# Reshaping a nanobody against an archaeal carboxymuconolactone decarboxylase family protein

Our target, an archaeal carboxymuconolactone decarboxylase family protein, had this sequence: MGGRKMRSGDEALKAFQKFSEDFPEDFQKFTTFASKPYMFFDPKTRELIITTILAAKGYESEFKFHLNELMRNGFTTEELKNLLLLLLIYLGAPKFLQVFRWCKEEGKL

The starting nanobody had this one: QVQLQESGGGLVQAGGSLRLSCTYSGQGAFIYKMGWFRQAPGKERETVATIWRSLGSTQYADAVKGRFTISRDNAKDTVYLEMNSLKPEDTAVYYCASGSIRGFGSFEINWGQGTQVTVSS

Predicted starting complex, target first:
Amino acid sequence: MGGRKMRSGDEALKAFQKFSEDFPEDFQKFTTFASKPYMFFDPKTRELIITTILAAKGYESEFKFHLNELMRNGFTTEELKNLLLLLLIYLGAPKFLQVFRWCKEEGKL
Amino acid sequence: QVQLQESGGGLVQAGGSLRLSCTYSGQGAFIYKMGWFRQAPGKERETVATIWRSLGSTQYADAVKGRFTISRDNAKDTVYLEMNSLKPEDTAVYYCASGSIRGFGSFEINWGQGTQVTVSS
């Protein structure tokens, strides 16, 4: 069985490509606008912000992709545990347990 | 994942012309924009010209408008910078760069190694 996250990542890239083809002027404006705040932060900080937002919104596949990017950029297991505890404090146990499960499924805990 | 290789730099007299080339490749990424940047000694890197994949629209720094032209050959995966009416102040290392997206929206800028352009007076 093909990996679920591999299929989802390819689908996302195809969606971005289709966005650029079907909405070329809007895509250009969007990427111009988005690239500045995206590149403003160092990679670790950027991926932490993105990963936290995705966790809060419940976007599982997107969370797992960016969690992997975050860890590749030097986020440690200790830092991840404390991020999860902040989610517990500010978003409650159901969100904490959900995101904790996702982290275990990705092998990051 | 995105790989960039510049060529075409060199020494040229003021008023002369040069053409820079940059070949690019990117597995697992969607490259939506290419550009040329330059950095003169003691100065910050600055945008020279950019070109968009879908529309082919271009943007130029004011200092190079009317003198430089960016273009792209999709069949050869190459972006070009045609530099005419060169001035000593155009002396810099020129970098090819790409704007790309990986996976679920990881925006990246990738950089080439740079090629030296020296304009003698």

The site was mostly helical. It included the target's phenylalanines F16, F27 and F65, a polar patch at Q28, and the charged pair E69 and R72. All three nanobody CDR loops reached it. Every structure and outcome here was computed, and no measured affinity backs them up. Numbering runs sequentially along each chain, not by an antibody scheme, and replacements always refer to the binder.

## Step 1: W52Y, F104S, F107Y

We began with three aromatic residues. W52 lay against target Q28 and T31, F104 among target residues including A12, E62 and F65, and F107 against target T31, A34 and Y38. The predicted effect was strongly negative, with no reliable pose. Serine removed a broadly contacting ring, a plausible cause, though the other replacements may have contributed.

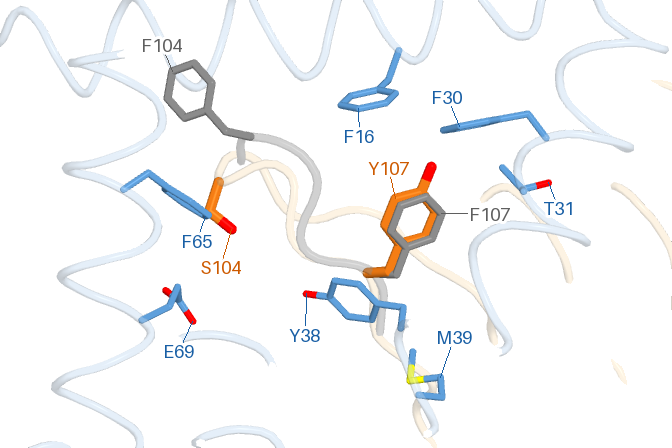
F104S and F107Y are laid onto the earlier pose, old side chains gray and new ones orange, with target residues including Y38 and F65 in blue. These views use one predicted model apiece and draw its polar contacts as dashes; the text counts only contacts that most of the models share.

## Step 2: G28E, R102L, F104T

Back in the starting design, G28 grazed target L13, R102 formed a salt bridge with target E69, and F104 sat near target F65. This variant was far inferior by the score and could not be placed confidently. Losing both the ring and the charge pair may have left CDR3 unanchored.

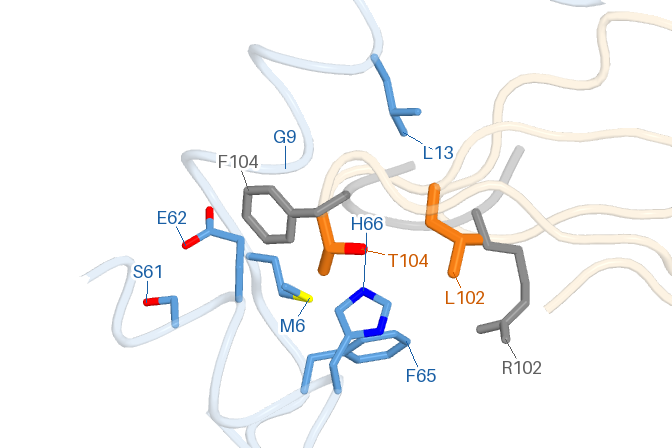
F104T and R102L are shown with target residues including G9, L13 and F65.

## Step 3: F30K, W52H, F107W

Binder F30 rested on target F16, Q17, S20 and F27, W52 on target Q28 and T31, and F107 beside target Y38. The predicted effect was sharply negative, and the pose uncertain. Lysine's charge may have suited that largely hydrophobic patch poorly, but two rings changed too.

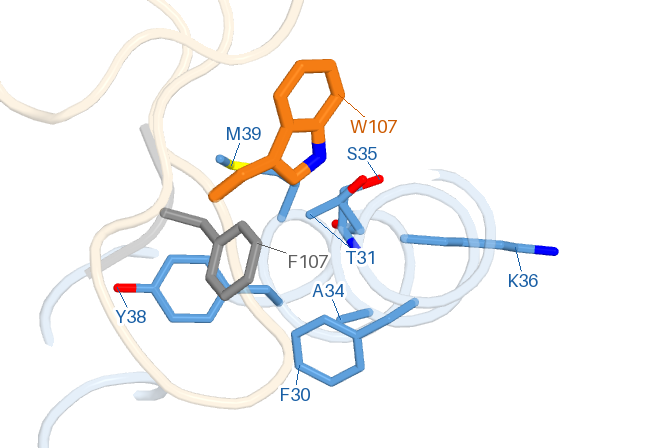
F107W is laid onto the earlier pose near target A34, S35 and Y38.

## Step 4: S106V

S106, in CDR3, touched target F65. The valine variant was superior by the score and became the running best. V106 contacted target F65 and E69, although binder F107 lost target T31 and A34. Two methyl groups probably covered the aromatic surface better than a hydroxyl had.

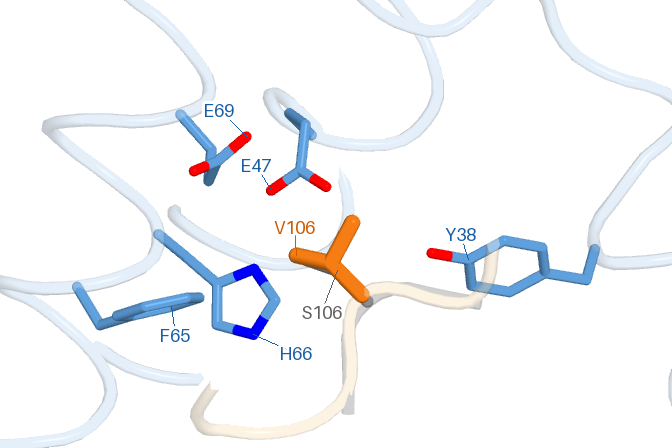
S106V is shown with target residues including F65 and E69.

## Step 5: F30L, F104Y, G105L

Binder F30 lay by target F16 and F27, F104 combined broad packing with a backbone hydrogen bond to target H66, and G105 only brushed target F16, Y38 and H66. The predicted effect was positive, so all three were carried forward. L30 kept most of its partners, Y104 kept the hydrogen bond, and L105 reached target F16 and target F30. Binder F107 gained packing but lost its backbone bond to target Y38. Filling the space beside glycine may have helped, though no replacement was isolated.

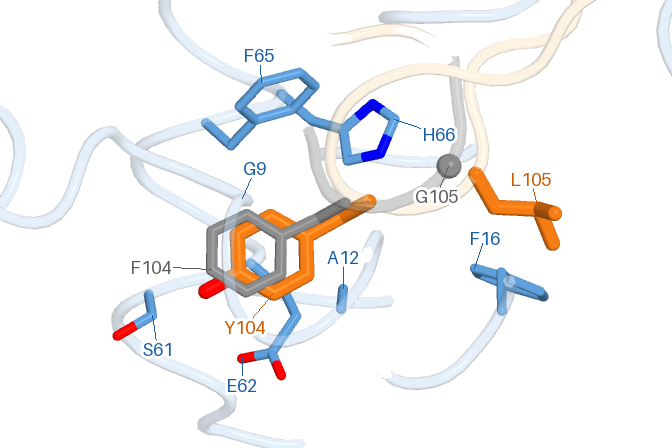
F104Y and G105L are shown with target residues including F16, F65 and H66.

## Step 6: L55G, Y104F, L105F

L55 covered target P24, E25 and Q28, Y104 lay by target F65, and L105 met target F16 and target F30. The result was inferior to the running best by the score. G55 made no lasting contact, F104 sat much as tyrosine had, and F105 retained only target F16. Lost packing at 55 or 105 could explain the decline.

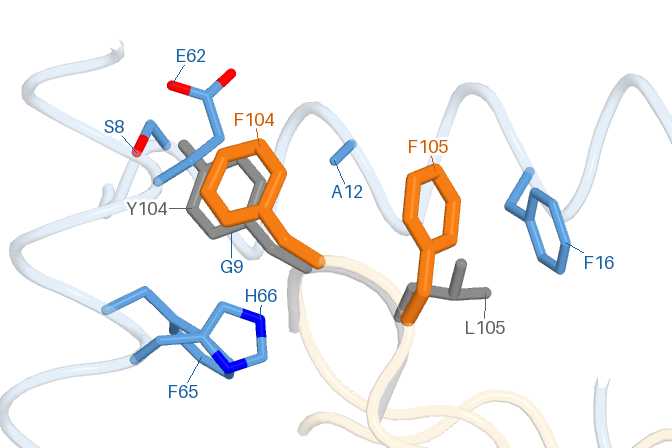
Y104F and L105F are shown with target residues including A12, F16 and F65.

## Step 7: Y104F, L105G, V106T

Here Y104 and V106 both touched target F65, while L105 bridged target F16 and target F30. The predicted effect was negative. F104 kept the broad contacts, but G105 only skimmed the surface and T106 shifted to target Y38. That suggested a role for nonpolar bulk at 105 and 106, without separating the two.

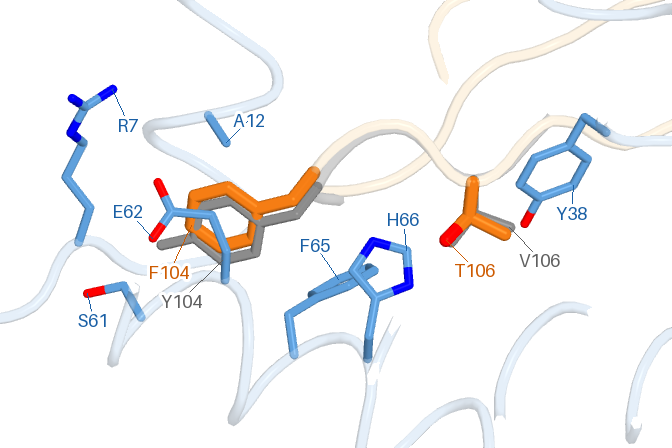
Y104F and V106T are shown with target residues including Y38, F65 and H66.

## Step 8: I101F

I101, in CDR3, now touched target F27. Phenylalanine left the score about level and was not kept. The ring reached target L13, F16 and F27, while binder F107 lost target T31, so the gain and loss may have offset each other.

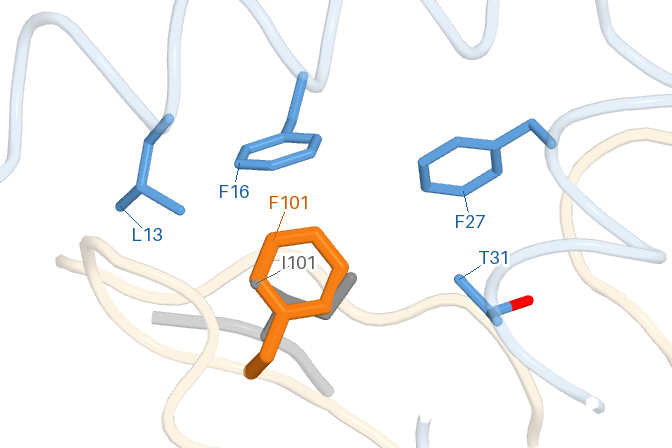
I101F is shown with target L13, F16, F27 and T31.

## Step 9: S54A, L55A, I101F

S54 grazed target S20 and P24, L55 spanned target P24, E25 and Q28, and I101 met target F27. This combination was superior by the score and became the running best. A54 settled against target S20 and P24, A55 kept target P24, and F101 repeated its contacts from step 8. Since I101F alone had been neutral, the alanines apparently mattered, perhaps by seating CDR2 more closely, with or without help from the ring.

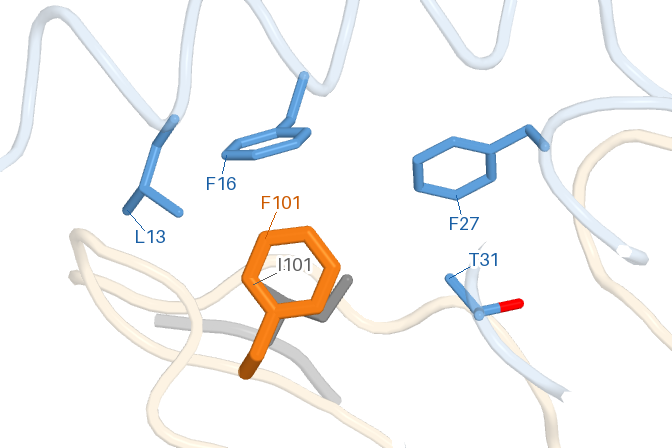
I101F is shown in this variant beside target L13, F16, F27 and T31.

## Step 10: A29V, S57T, I109E

A29 lightly touched target L13, S57 hydrogen-bonded to target Q28, and I109 leaned on target M39. The predicted effect was roughly neutral, leaving the running best unchanged. V29 remained peripheral and E109 largely let go of target M39. T57 added packing and preserved the hydrogen bond, as its hydroxyl allowed.

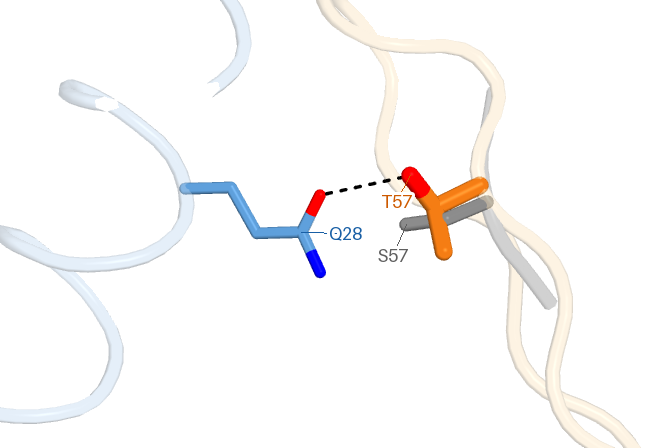
S57T is shown with target Q28.

## Step 11: G28Y, R102H, L105E

G28 skimmed target R7 and L13, R102 paired with target E69, and L105 lay against target F16 and target F30. By the score this variant was far inferior, and no dependable pose emerged. Glutamate among phenylalanines was a likely liability, as was exchanging arginine for the shorter, mostly neutral histidine.

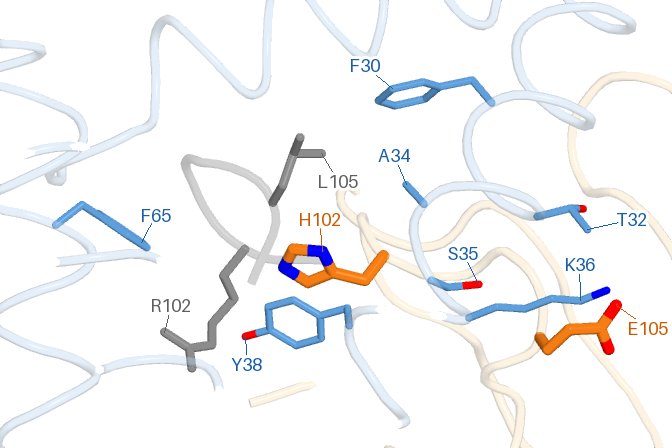
L105E and R102H are laid onto the earlier pose near target residues including F30, Y38 and F65.

## Step 12: A29F, R102N, G103I

A29 grazed target L13, R102 held its salt bridge, and G103 passed close to target G9, A12, L13, F16 and F65. The predicted effect was heavily negative, leaving the binding geometry unclear. Asparagine could not supply the charge, and isoleucine may have crowded the space around glycine.

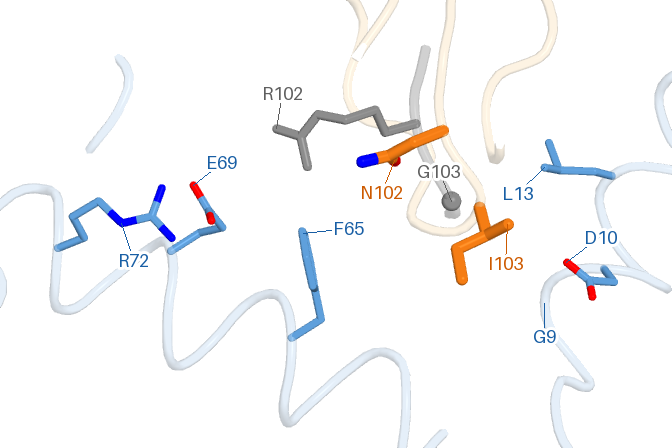
G103I and R102N are shown with target residues including L13, F65 and E69.

## Step 13: S57I, G103K, L105V

S57 bonded to target Q28, G103 ran along the surface, and L105 met target F16 and target F30. The outcome was far inferior by the score. I57 packed without the hydrogen bond, K103 pressed on target G9 and F65, and V105 moved to target Y38 and F65. Binder L30, A54 and Y104 all shed contacts, although W52 gained some. Bulk at 103 may have displaced the loop.

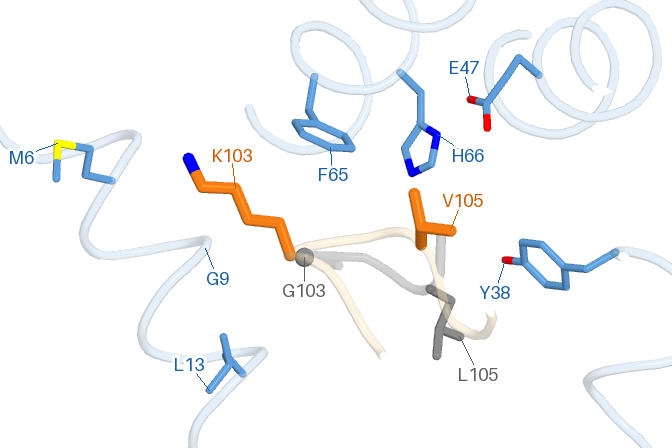
L105V and G103K are shown with target residues including G9, Y38 and F65.

## Step 14: I109E

I109 rested on target M39. Its replacement had essentially no predicted effect and was not adopted. E109 only grazed the methionine, suggesting that this contact contributed little.

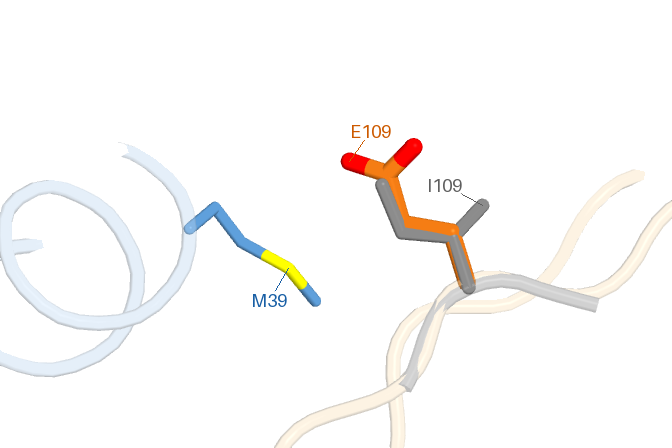
I109E is shown with target M39.

## Step 15: F101V

F101 spanned target L13, F16 and F27. Valine proved inferior by the score. It reached only target F16, and binder L30 and A54 lost contacts, although F107 gained some. With isoleucine and phenylalanine having tied earlier, valine may have been too short, or the ring may have mattered more alongside the CDR2 alanines.

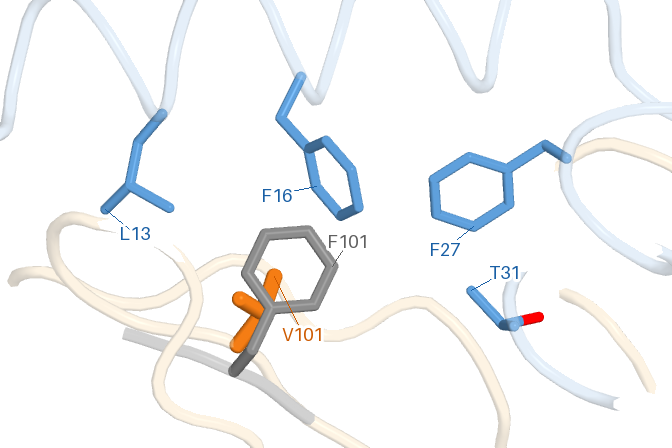
F101V is shown with target L13, F16, F27 and T31.

## Step 16: Q27E, Y32H, S57L

Binder Q27 brushed target R7, Y32 lay on target F27 and T31, and S57 bonded to target Q28. The predicted effect was negative. E27 found no stable partner, H32 kept both of tyrosine's neighbors, and L57 touched target Q28 without bonding to it. The missing hydroxyl at 57 was one plausible cause.

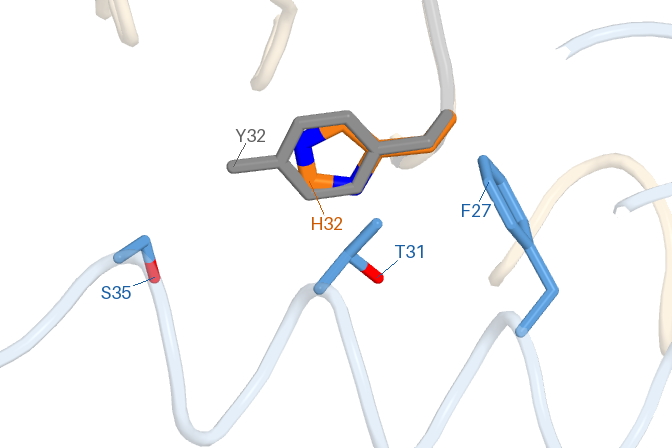
Y32H is shown with target F27, T31 and S35.

## Step 17: F101M, R102S, L105Y

F101 and L105 shared target F16, while R102 paired with target E69. The score placed this variant as inferior to the running best. M101 lost target L13, S102 lost the salt bridge, and Y105 lost target F30. Binder A54 also came away from the surface. Any of these losses could have contributed.

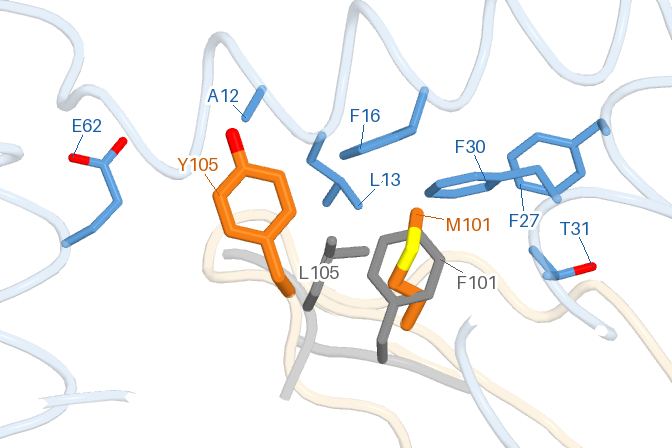
F101M and L105Y are shown with target residues including L13, F16 and F30.

## Step 18: L30Y, Y32H, V106I

L30 touched target F16, Q17 and F27, Y32 met target F27 and T31, and V106 lay on target F65 and E69. The predicted effect was strongly negative, with no trustworthy pose. Y32H had allowed a pose in step 16, so the larger residues at 30 and 106 were suspects. Yet phenylalanine had once fitted at 30, and the cause stayed unresolved.

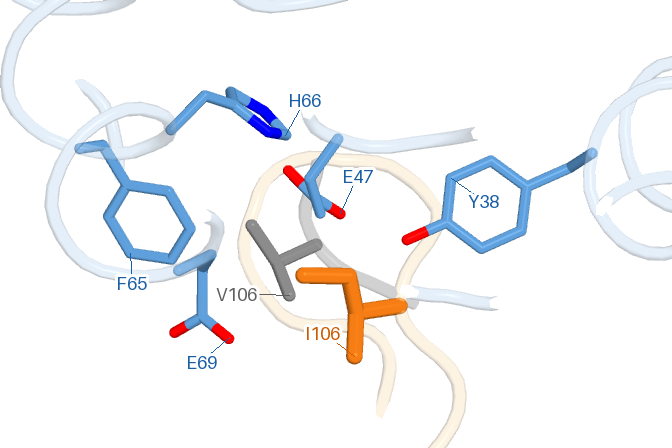
V106I is shown with target residues including Y38, F65 and E69.

## The overall best design

The design from step 9 finished best, carrying F30L, S54A, L55A, I101F, F104Y, G105L and S106V. It was far superior to the start by the score, with a confidently predicted interface.

Its sequence was: QVQLQESGGGLVQAGGSLRLSCTYSGQGALIYKMGWFRQAPGKERETVATIWRAAGSTQYADAVKGRFTISRDNAKDTVYLEMNSLKPEDTAVYYCASGSFRGYLVFEINWGQGTQVTVSS

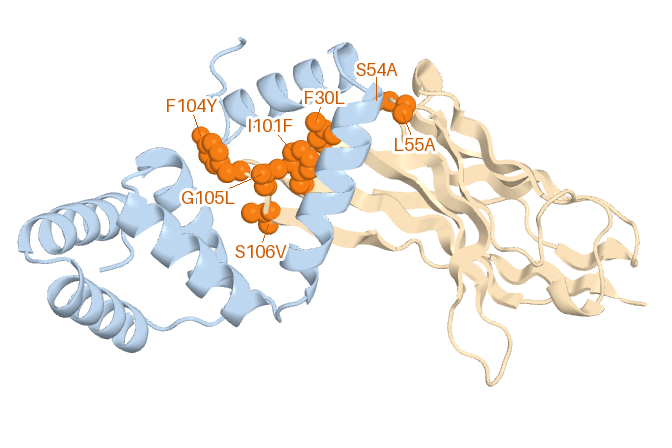
The final complex is shown with the target pale blue, the binder pale orange, and side chains that differ from the start as orange spheres.

## What this target wanted

The predictions favored hydrophobic coverage of the target's phenylalanines. Binder L30, F101 and L105 gathered around target F16, while an aromatic ring at 104 and valine at 106 covered target F65. Binder Y32 and F107 added packing on target F27 and Y38, respectively. In CDR2, the models favored alanines at 54 and 55 beside target P24, with W52 and a small hydroxyl residue at 57 meeting target Q28. Arginine at 102 supplied the salt bridge to target E69, whereas position 109 tolerated glutamate.

The predictions disfavored shortening 101 to valine. They also went against variants that removed the ring at 104, replaced R102, enlarged G103, dropped the hydroxyl at 57, or put charge at 30 or 105. Those latter warnings came from combined replacements, so each was an inference about its position.